The target is a DUF4242 domain-containing protein from a Gemmatimonadales bacterium.

Target sequence: MADVILERSFDPPLTDELLTELTHRFSPCLDRNGVRWIRSHLSKDRRRLICHFQAPDAGALRSALRQARIEHERVWSSRILEP

Starting nanobody, numbered sequentially like the target: EVQLQASGGGFVQPGGSLRLSCAASGSTDLMNAVGWFRQAPGKEREFVSAIITRRRITSYYADSVKGRFTISRDNSKNTVYLQMNSLRAEDTATYYCAPYDGRGRLSTYDYWGQGTQVTVSS

The predicted pose of the binder on its target:
């Protein structure tokens, strides 16, 4: 399993309505590709989002995003650095 | 395979109106968030309007079309409409609809169809 990051930008800012819709659309695609959503950080102005997943690889996350019709161009593999 | 299809384009005089349609040919889950984009020759695709209809209806418009365009969804049909009033020459473009994911422009991922041509000319 790998730690994979998704970066998103929103203009207009991300609303709760859109977040709910994207979550409903994305959840079955995550399950199908063996991807676990760990956490996300949404900026205070709701324009920037960084999401952390555990997945077989970055390709699995990109496949889940594509199946959910969500942007998948800003996806990269990472490693965790602890203080 | 194309899952959302835009139609209803045509030729119209400045100041005229057209109504575009975006129809699903498969699963209706993608219709709960639909965006319209347009592209004129030699320009990048730009966001026009979007609608989200799962719980509350929320509509978004690019500044260039606010007050002239209205996006809606037919409650009894799997169709999203874009009503375009007070059309101008600068509205001339190919119009596309796609599942909306919050982007301000349609990226280079999967092509959703050929779009529908709108031409505003004297």
């Amino acid at each position: 399993m790998a730690d994979v990051i998704l970066e998103r930008s929103f203009d207009p800012p991300l609303t709760d309505e859109l977040l709910t819709e994207l979550t409903h659309r994305f959840s079955p695609c995550l399950d199908r590709n063996g991807v676990r959503w760990i956490r996300s950080h949404l900026s205070k102005d709701r324009r920037r989002l960084i999401c952390h997943f555990q997945a077989p690889d970055a390709g699995a996350l990109r496949s889940a995003l594509r199946q959910a019709r969500i942007e998948h161009e800003r996806v990269w593999s990472s490693r965790i650095l602890e203080p | 395979e194309v899952q959302l299809q835009a139609s209803g384009g045509g030729f119209v005089q400045p100041g005229g109106s057209l109504r575009l349609s975006c129809a699903a040919s498969g699963s209706t889950d993608l219709m709960n968030a639909v965006g319209w984009f347009r592209q004129a020759p030699g320009k990048e695709r730009e966001f026009v309007s979007a609608i989200i209809t799962r719980r509350r209806i929320t509509s978004y418009y690019a500044d260039s079309v606010k007050g002239r365009f209205t996006i809606s969804r037919d409650n009894s049909k799997n169709t999203v409409y874009l009503q375009m009033n007070s059309l101008r020459a600068e509205d001339t473009a190919t119009y596309y609809c796609a599942p909306y994911d919050g982007r301000g422009r349609l990226s280079t991922y999967d092509y959703w169809g050929q779009g529908t041509q709108v031409t505003v000319s004297s």

All structures and binding effects described here are computed rather than measured.

Round 1 changes the nanobody's R to N at position 56, P to W at 99 and S to R at 107. R56 forms a salt bridge with target E17, P99 rests against target R69, and S107 grazes target E73. Does this compromise binding?

Prediction: Yes, severely, and no reliable pose emerges. Asparagine cannot keep the salt bridge, and tryptophan may be too bulky for proline's place. The starting design remains the parent sequence.

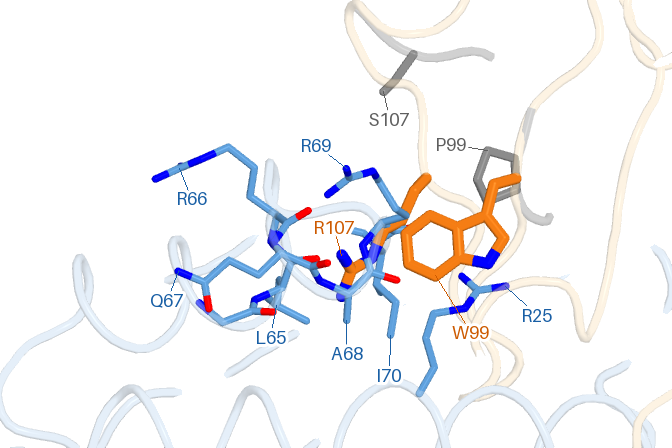
P to W at 99 and S to R at 107, overlaid on the parent's pose near target R25 and R69, with old side chains gray, new ones orange and target residues blue. These views use one predicted model apiece and draw its polar contacts as dashes; the text follows the consensus of the predictions, so the two can differ.

Round 2 tries L to I at position 30, R to Y at 56 and D to Y at 101. L30 lies against target R25 and R69, and R56 pairs with target E17. D101, in CDR3, forms a salt bridge with target R8, packs against I70 and hydrogen bonds to the backbone of E71. Does binding improve?

Prediction: No, it gets far worse, with no dependable pose. Both tyrosines remove a charge pair, which may explain the loss.

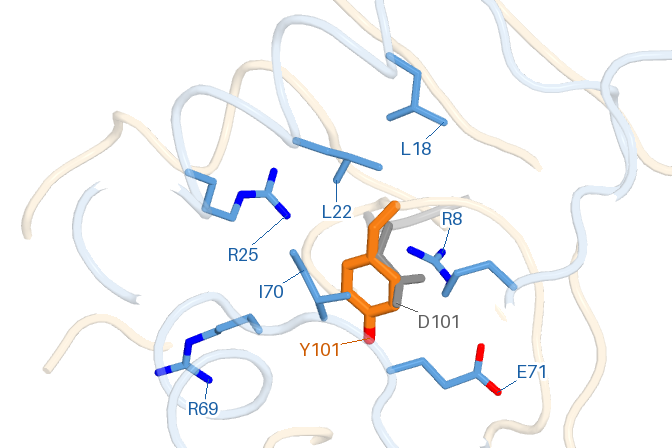
D to Y at 101, with target R8, I70 and E71.

Round 3 brings A to P at position 33, D to S at 101 and R to G at 103. A33 skims target E21 and R25, D101 holds target R8, and R103 leans on target E71. Is this tolerated without loss of affinity?

Prediction: No, affinity is lost. P33 packs against target E21, G103 makes only light contact, and S101 hydrogen bonds to target R8 and E71. Serine seems to fit, but may not make up for the missing salt bridge.

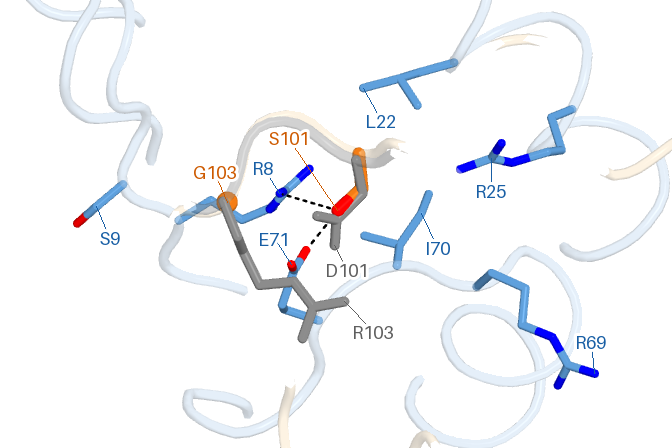
D to S at 101 and R to G at 103, with target R8, S9 and E71.

Round 4 substitutes D to E at position 101, Y to S at 109 and D to T at 110. D101 sits between target R8 and E71, Y109 brushes target H72 and E73, and D110 has no lasting contact. Is binding left intact?

Prediction: No, it is badly impaired, and the pose is uncertain. Glutamate keeps the charge but is longer, so reach may matter at 101, though the other substitutions could be responsible.

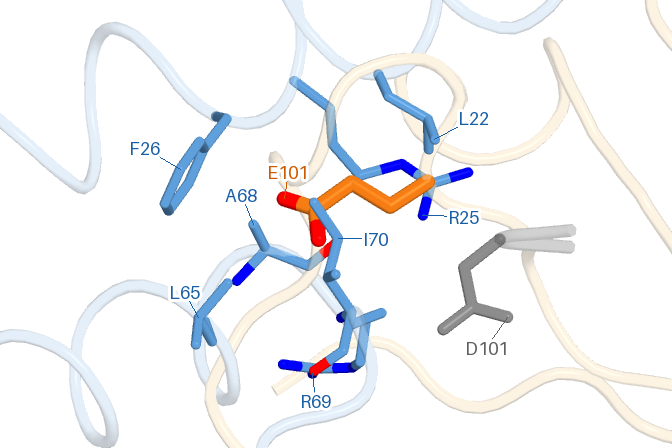
D to E at 101, overlaid on the parent's pose near target R25, R69 and I70.

Round 5 makes R to K at position 55, T to A at 58 and D to Y at 101. In CDR2, R55 and T58 only graze target T20 and E17 respectively, while D101 pairs with target R8. What happens to binding?

Prediction: It likely falls a long way, and no convincing complex forms. The CDR2 residues have little contact to lose, which makes the large, uncharged tyrosine the main suspect.

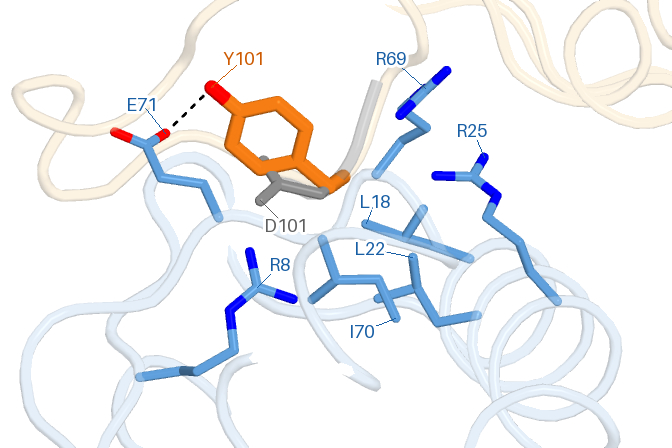
D to Y at 101, among target R8, L22, R25 and I70.

Round 6 combines R to K at position 55, G to T at 104 and Y to Q at 109. The old residues lightly touch the target: R55 at T20, G104 at D11, and Y109 at H72 and E73. Does the variant gain or lose affinity?

Prediction: It gains, and becomes the parent sequence. T104 packs against target D11, while K55 and Q109 make no steady contact. Packing on target E21 passes from the nanobody's N32 to A33. Threonine's added surface is a plausible cause, though it is not tested alone.

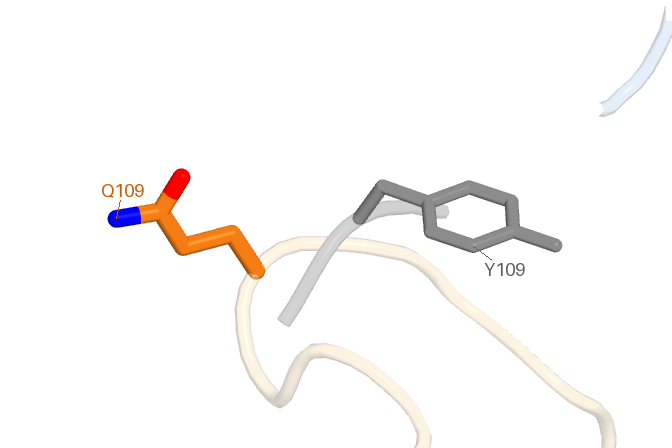
Y to Q at 109, with the old binder overlaid on the new pose and no target residue close enough to draw.

Round 7 tests A to S at position 33, T to I at 58 and G to V at 102. A33 now packs against target E21, T58 skims target E17, and G102 lies lightly along target R8 through D11 and L18. Is binding compromised relative to the parent sequence?

Prediction: Yes, heavily, and the nanobody has no trustworthy pose. Glycine probably lets CDR3 run close to the target, where a branched valine would lack room.

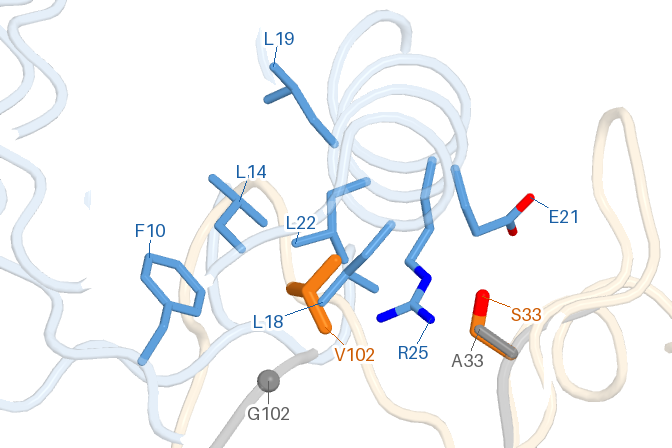
G to V at 102 and A to S at 33, overlaid on the parent's pose near target F10, L18 and E21.

Round 8 introduces A to Q at position 33, T to A at 58 and T to K at 108. A33 rests on target E21, T58 hardly reaches target E17, and T108 makes no regular contact. Does this improve binding?

Prediction: Yes, and all three substitutions are carried forward. Q33 hydrogen bonds to target E21 and R25, while A58 and K108 stay clear. The nanobody's I52 and R54 gain packing on target E21, and its F47 on target P12. Glutamine's amide can both donate and accept hydrogen bonds, which likely suits this neighboring acid and base.

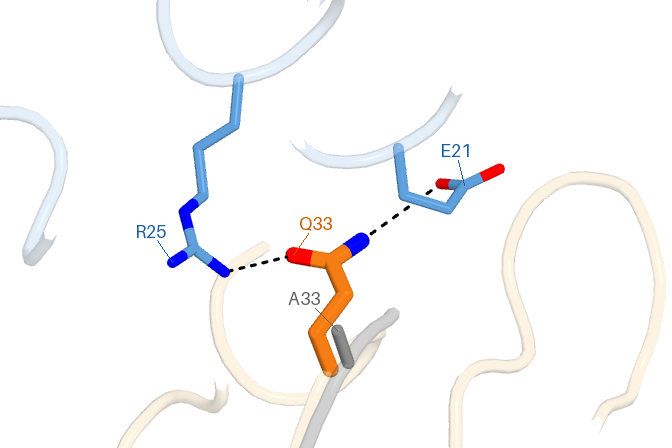
A to Q at 33, with target E21 and R25.

Round 9 swaps K to V at position 55, T to I at 104 and S to N at 107. K55 brushes target T20 and E21, T104 packs against target D11, and S107 now hydrogen bonds to target E73. Is affinity preserved?

Prediction: No, it drops steeply, with no reliable pose. Isoleucine puts a larger, greasy group beside an aspartate, and asparagine may disturb the bond to target E73.

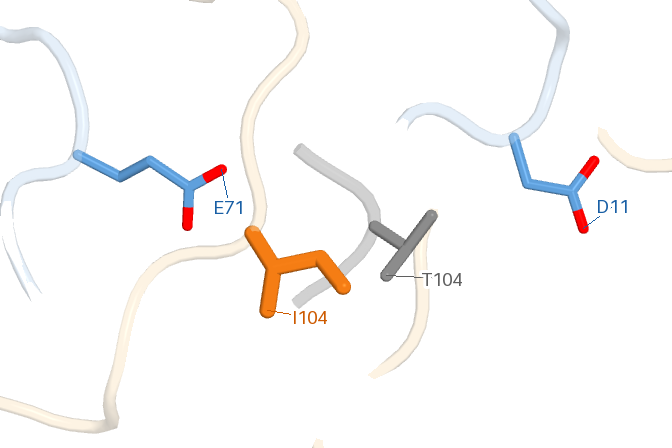
T to I at 104, overlaid on the parent's pose near target D11 and E71.

Round 10 alters CDR3 with Y to F at position 100, D to L at 101 and T to H at 104. Y100 packs against target L18 and makes a backbone hydrogen bond with target R25. D101 pairs with target R8, and T104 meets target D11. Does binding stay intact?

Prediction: No, it suffers greatly, and the pose is unresolved. Leucine is near aspartate in size but cannot form its polar interactions, one likely contributor.

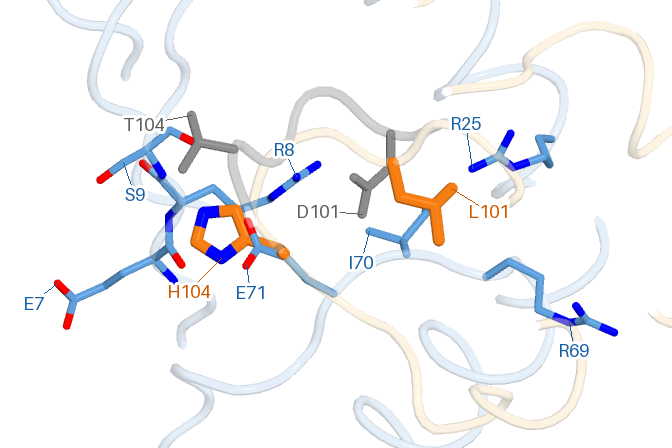
D to L at 101 and T to H at 104, overlaid on the parent's pose near target R8, S9 and E71.

Round 11 takes L to F at position 30, I to R at 52 and D to Y at 101. L30 touches target R25 and R69, I52 packs against target E17, L18 and E21, and D101 holds target R8. How does binding respond?

Prediction: It likely plunges, leaving no credible pose. Arginine might complement the nearby glutamates, but gives up a compact hydrophobic contact with target L18. Tyrosine at 101 could also account for the result.

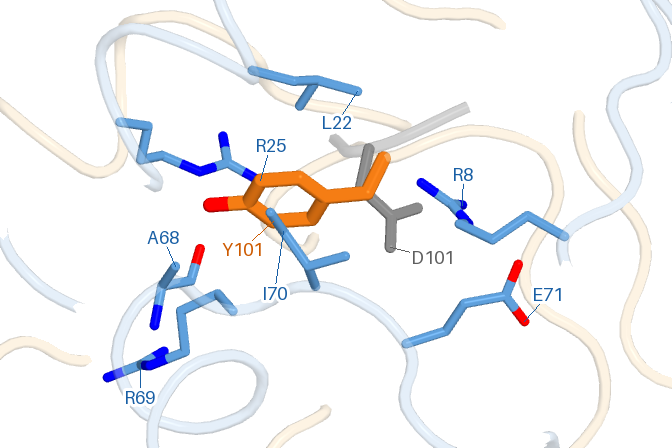
D to Y at 101, overlaid on the parent's pose near target R8, R25 and I70.

Round 12 changes R to G at position 103, R to Q at 105 and L to Y at 106. R103 packs against target E71, while R105 and L106 have no consistent contact. Is affinity gained or lost?

Prediction: It is gained, making this the new parent sequence. G103 and Y106 touch only lightly, but Q105 packs against target E71 and E73 and makes a backbone hydrogen bond with E71. The nanobody's G102 and T104 form backbone-to-backbone hydrogen bonds with target D11 and S9 respectively, although S107 loses its bond to target E73.

Glycine's flexibility may let CDR3 settle against the target's backbone. The same substitution appears in round 3's loss, so any benefit probably depends on its neighbors, including D101.

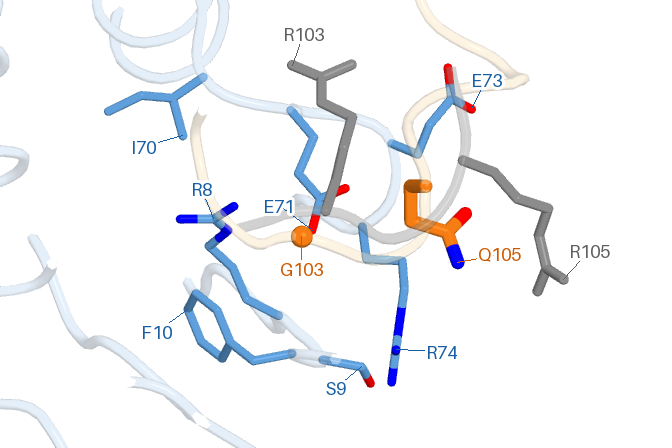
R to G at 103 and R to Q at 105, with target S9, F10, E71 and E73.

Round 13 tries K to G at position 55, Y to F at 100 and Q to F at 109. K55 skims target T20 and E21, Y100 engages target L18 and R25, and Q109 now rests on target E71. Does this compromise binding?

Prediction: Yes, by a wide margin. Both phenylalanines keep the old contacts and G55 still grazes target E21, so the substituted sites explain little. Elsewhere, G102 loses its bond to target D11, L30 leaves target R25, and I52 leaves target E17, suggesting a looser fit overall.

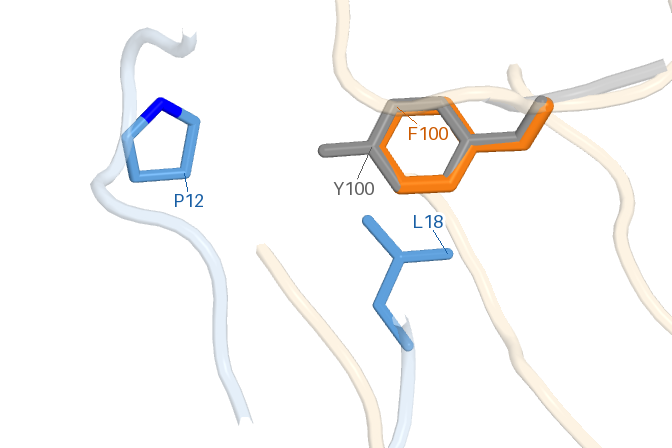
Y to F at 100, with target P12 and L18.

Round 14 makes Y to H at position 100, G to R at 103 and Y to E at 106. Y100 packs against target L18, G103 skims target R8 through F10 and E71, and Y106 brushes E71 too. Does binding get better?

Prediction: No, it gets much worse, without a dependable pose. Histidine is a more polar partner for leucine, and glutamate may repel target E71. Earlier parents carry R103, so that substitution alone is an unlikely explanation.

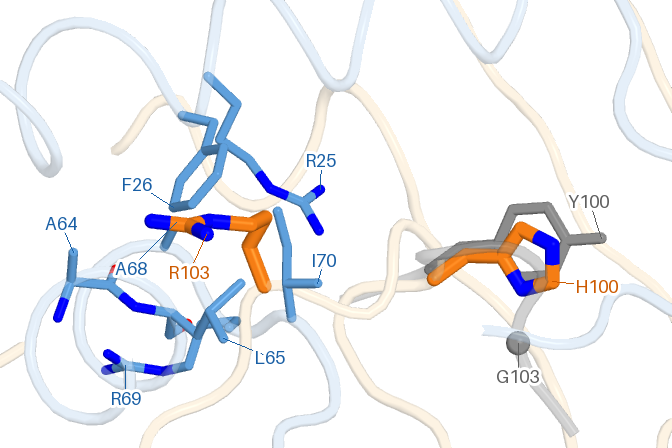
Y to H at 100 and G to R at 103, overlaid on the parent's pose near target R25, R69 and I70.

Round 15 brings P to D at position 99, G to L at 102 and T to L at 104. P99 lies against target R69, while G102 and T104 pair with the target's backbone at D11 and S9. Are these substitutions tolerated?

Prediction: No, much affinity is lost and the pose shifts. D99 gains a salt bridge with target R25, L102 moves to target R69 and I70, and L104 to target P12. The backbone pairing disappears, as do the hydrogen bonds from Q33. The leucines may force a rearrangement that costs more than the new salt bridge repays.

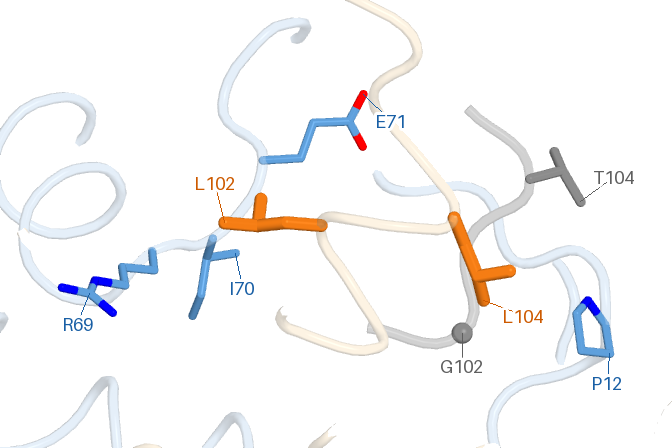
G to L at 102 and T to L at 104, with the old binder overlaid on the new pose near target P12, R69 and I70.

Round 16 substitutes R to D at position 54, G to V at 103 and D to N at 110. R54 forms a salt bridge with target E21 and packs against H24. G103 passes close to the target's R8 and S9, and D110 grazes target R66. Is binding left intact?

Prediction: No, it is severely weakened, and no clear pose remains. Aspartate beside target E21 probably turns attraction into repulsion, and valine may stiffen CDR3.

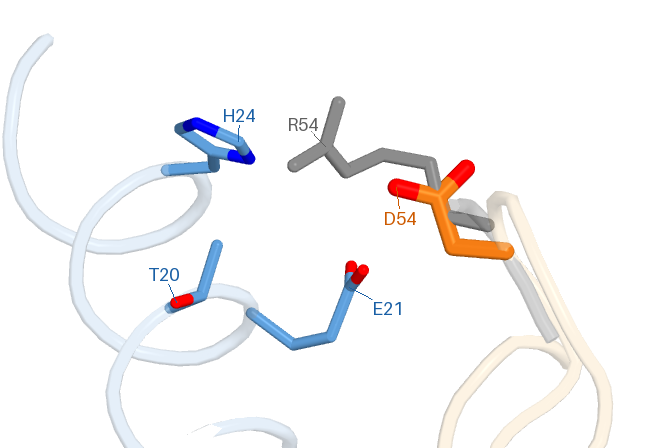
R to D at 54, with target T20, E21 and H24.

Round 17 combines L to E at position 30, R to S at 54 and T to L at 104. L30 packs against target R25 and R69, R54 pairs with target E21, and T104 lies along target S9 through D11. What becomes of binding?

Prediction: It likely goes down sharply. E30 only grazes target R69 despite the opposite charge, S54 touches target E21 without a salt bridge, and L104 keeps just its packing on target D11. The backbone bonds from G102, T104 and Q105 are gone, so the damage appears to spread along CDR3.

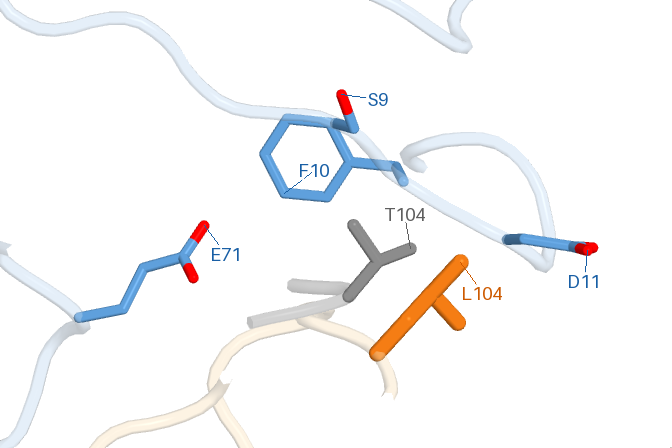
T to L at 104, with target S9, F10, D11 and E71.

Round 18 tests I to G at position 52, R to L at 54 and G to V at 102. I52 and R54 grip the target helix spanning E17 to H24, and G102 bonds to the backbone of target D11. Does affinity rise or fall?

Prediction: It falls drastically, with no convincing pose. The variant strips packing and charge from CDR2 and probably crowds CDR3, and any of these could be enough.

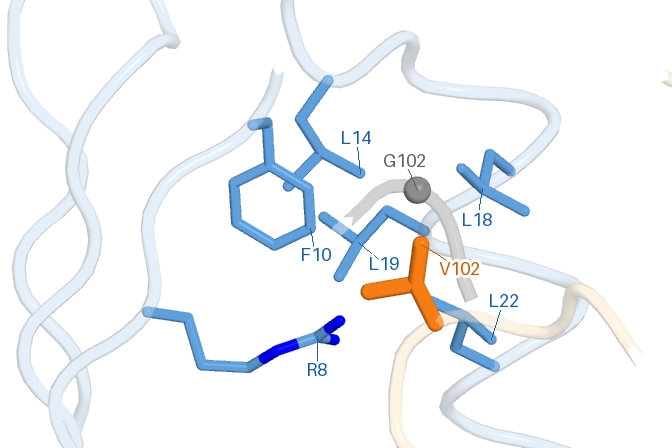
G to V at 102, overlaid on the parent's pose near target F10, L18 and L22.

Round 19 swaps D to I at position 101, K to S at 108 and D to Y at 110. D101 engages target R8, I70 and E71, K108 now packs against target E73, and D110 skims target R66. Is binding compromised?

Prediction: Yes, greatly, and the pose is unreliable. Isoleucine cannot pair with target R8, and serine removes a positive charge from beside target E73.

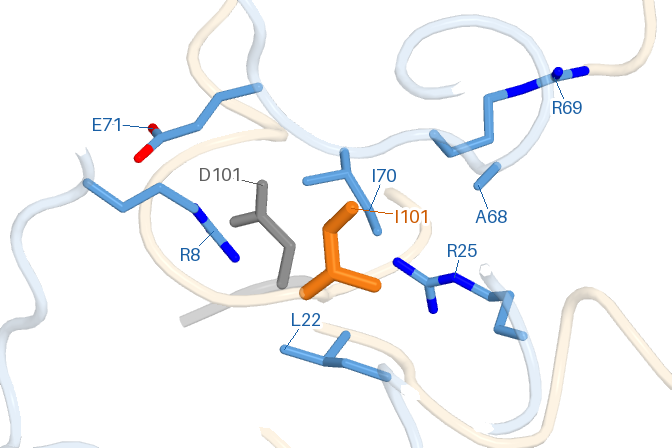
D to I at 101, overlaid on the parent's pose near target R8, I70 and E71.

The best design is the round 12 variant, which carries the substitutions from rounds 6, 8 and 12. It has a confidently modelled interface and is predicted to bind far better than the starting nanobody.

Final sequence: EVQLQASGGGFVQPGGSLRLSCAASGSTDLMNQVGWFRQAPGKEREFVSAIITRKRIASYYADSVKGRFTISRDNSKNTVYLQMNSLRAEDTATYYCAPYDGGTQYSKQDYWGQGTQVTVSS

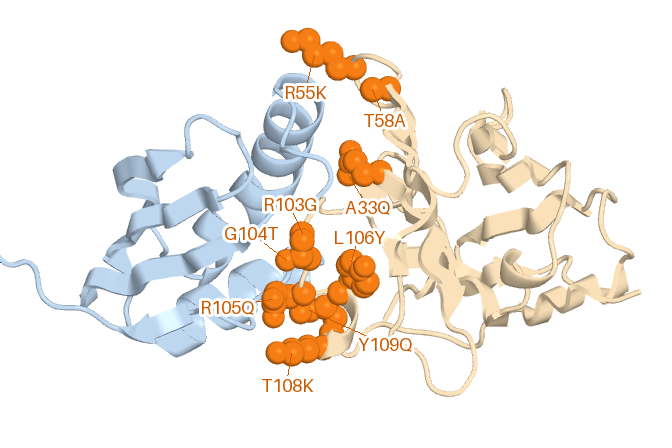
The whole final complex, with the target pale blue, the binder pale orange and side chains that differ from the start as orange spheres.

So what does this target want? Substitutions always come in groups, so each position's preference is an inference. In CDR3, the predictions favor aspartate at 101 facing target R8, and every variant that replaces it does worse, even with glutamate. They favor glycine at 102 and threonine at 104 lying against the target's backbone at D11 and S9. With these in place, glycine at 103 and glutamine at 105 accompany a closer fit that extends to target E71 and E73.

Along the target's helix, the predictions favor glutamine at 33 bridging E21 and R25, and arginines at 54 and 56, which pair with target E21 and, in the starting design, E17. The nanobody's I52 and Y100 supply hydrophobic packing on target L18, its L30 and P99 rest against target R69, and its framework F47 and Y60 cover target P12.

The things to avoid are added bulk at 102, larger side chains than threonine at 104, and any loss of charge at 54, 56 or 101. Even the small step from Y to F at 100 appears only in variants predicted to bind much more weakly. The modelled gains come from reworking lightly engaged positions while keeping the established salt bridges.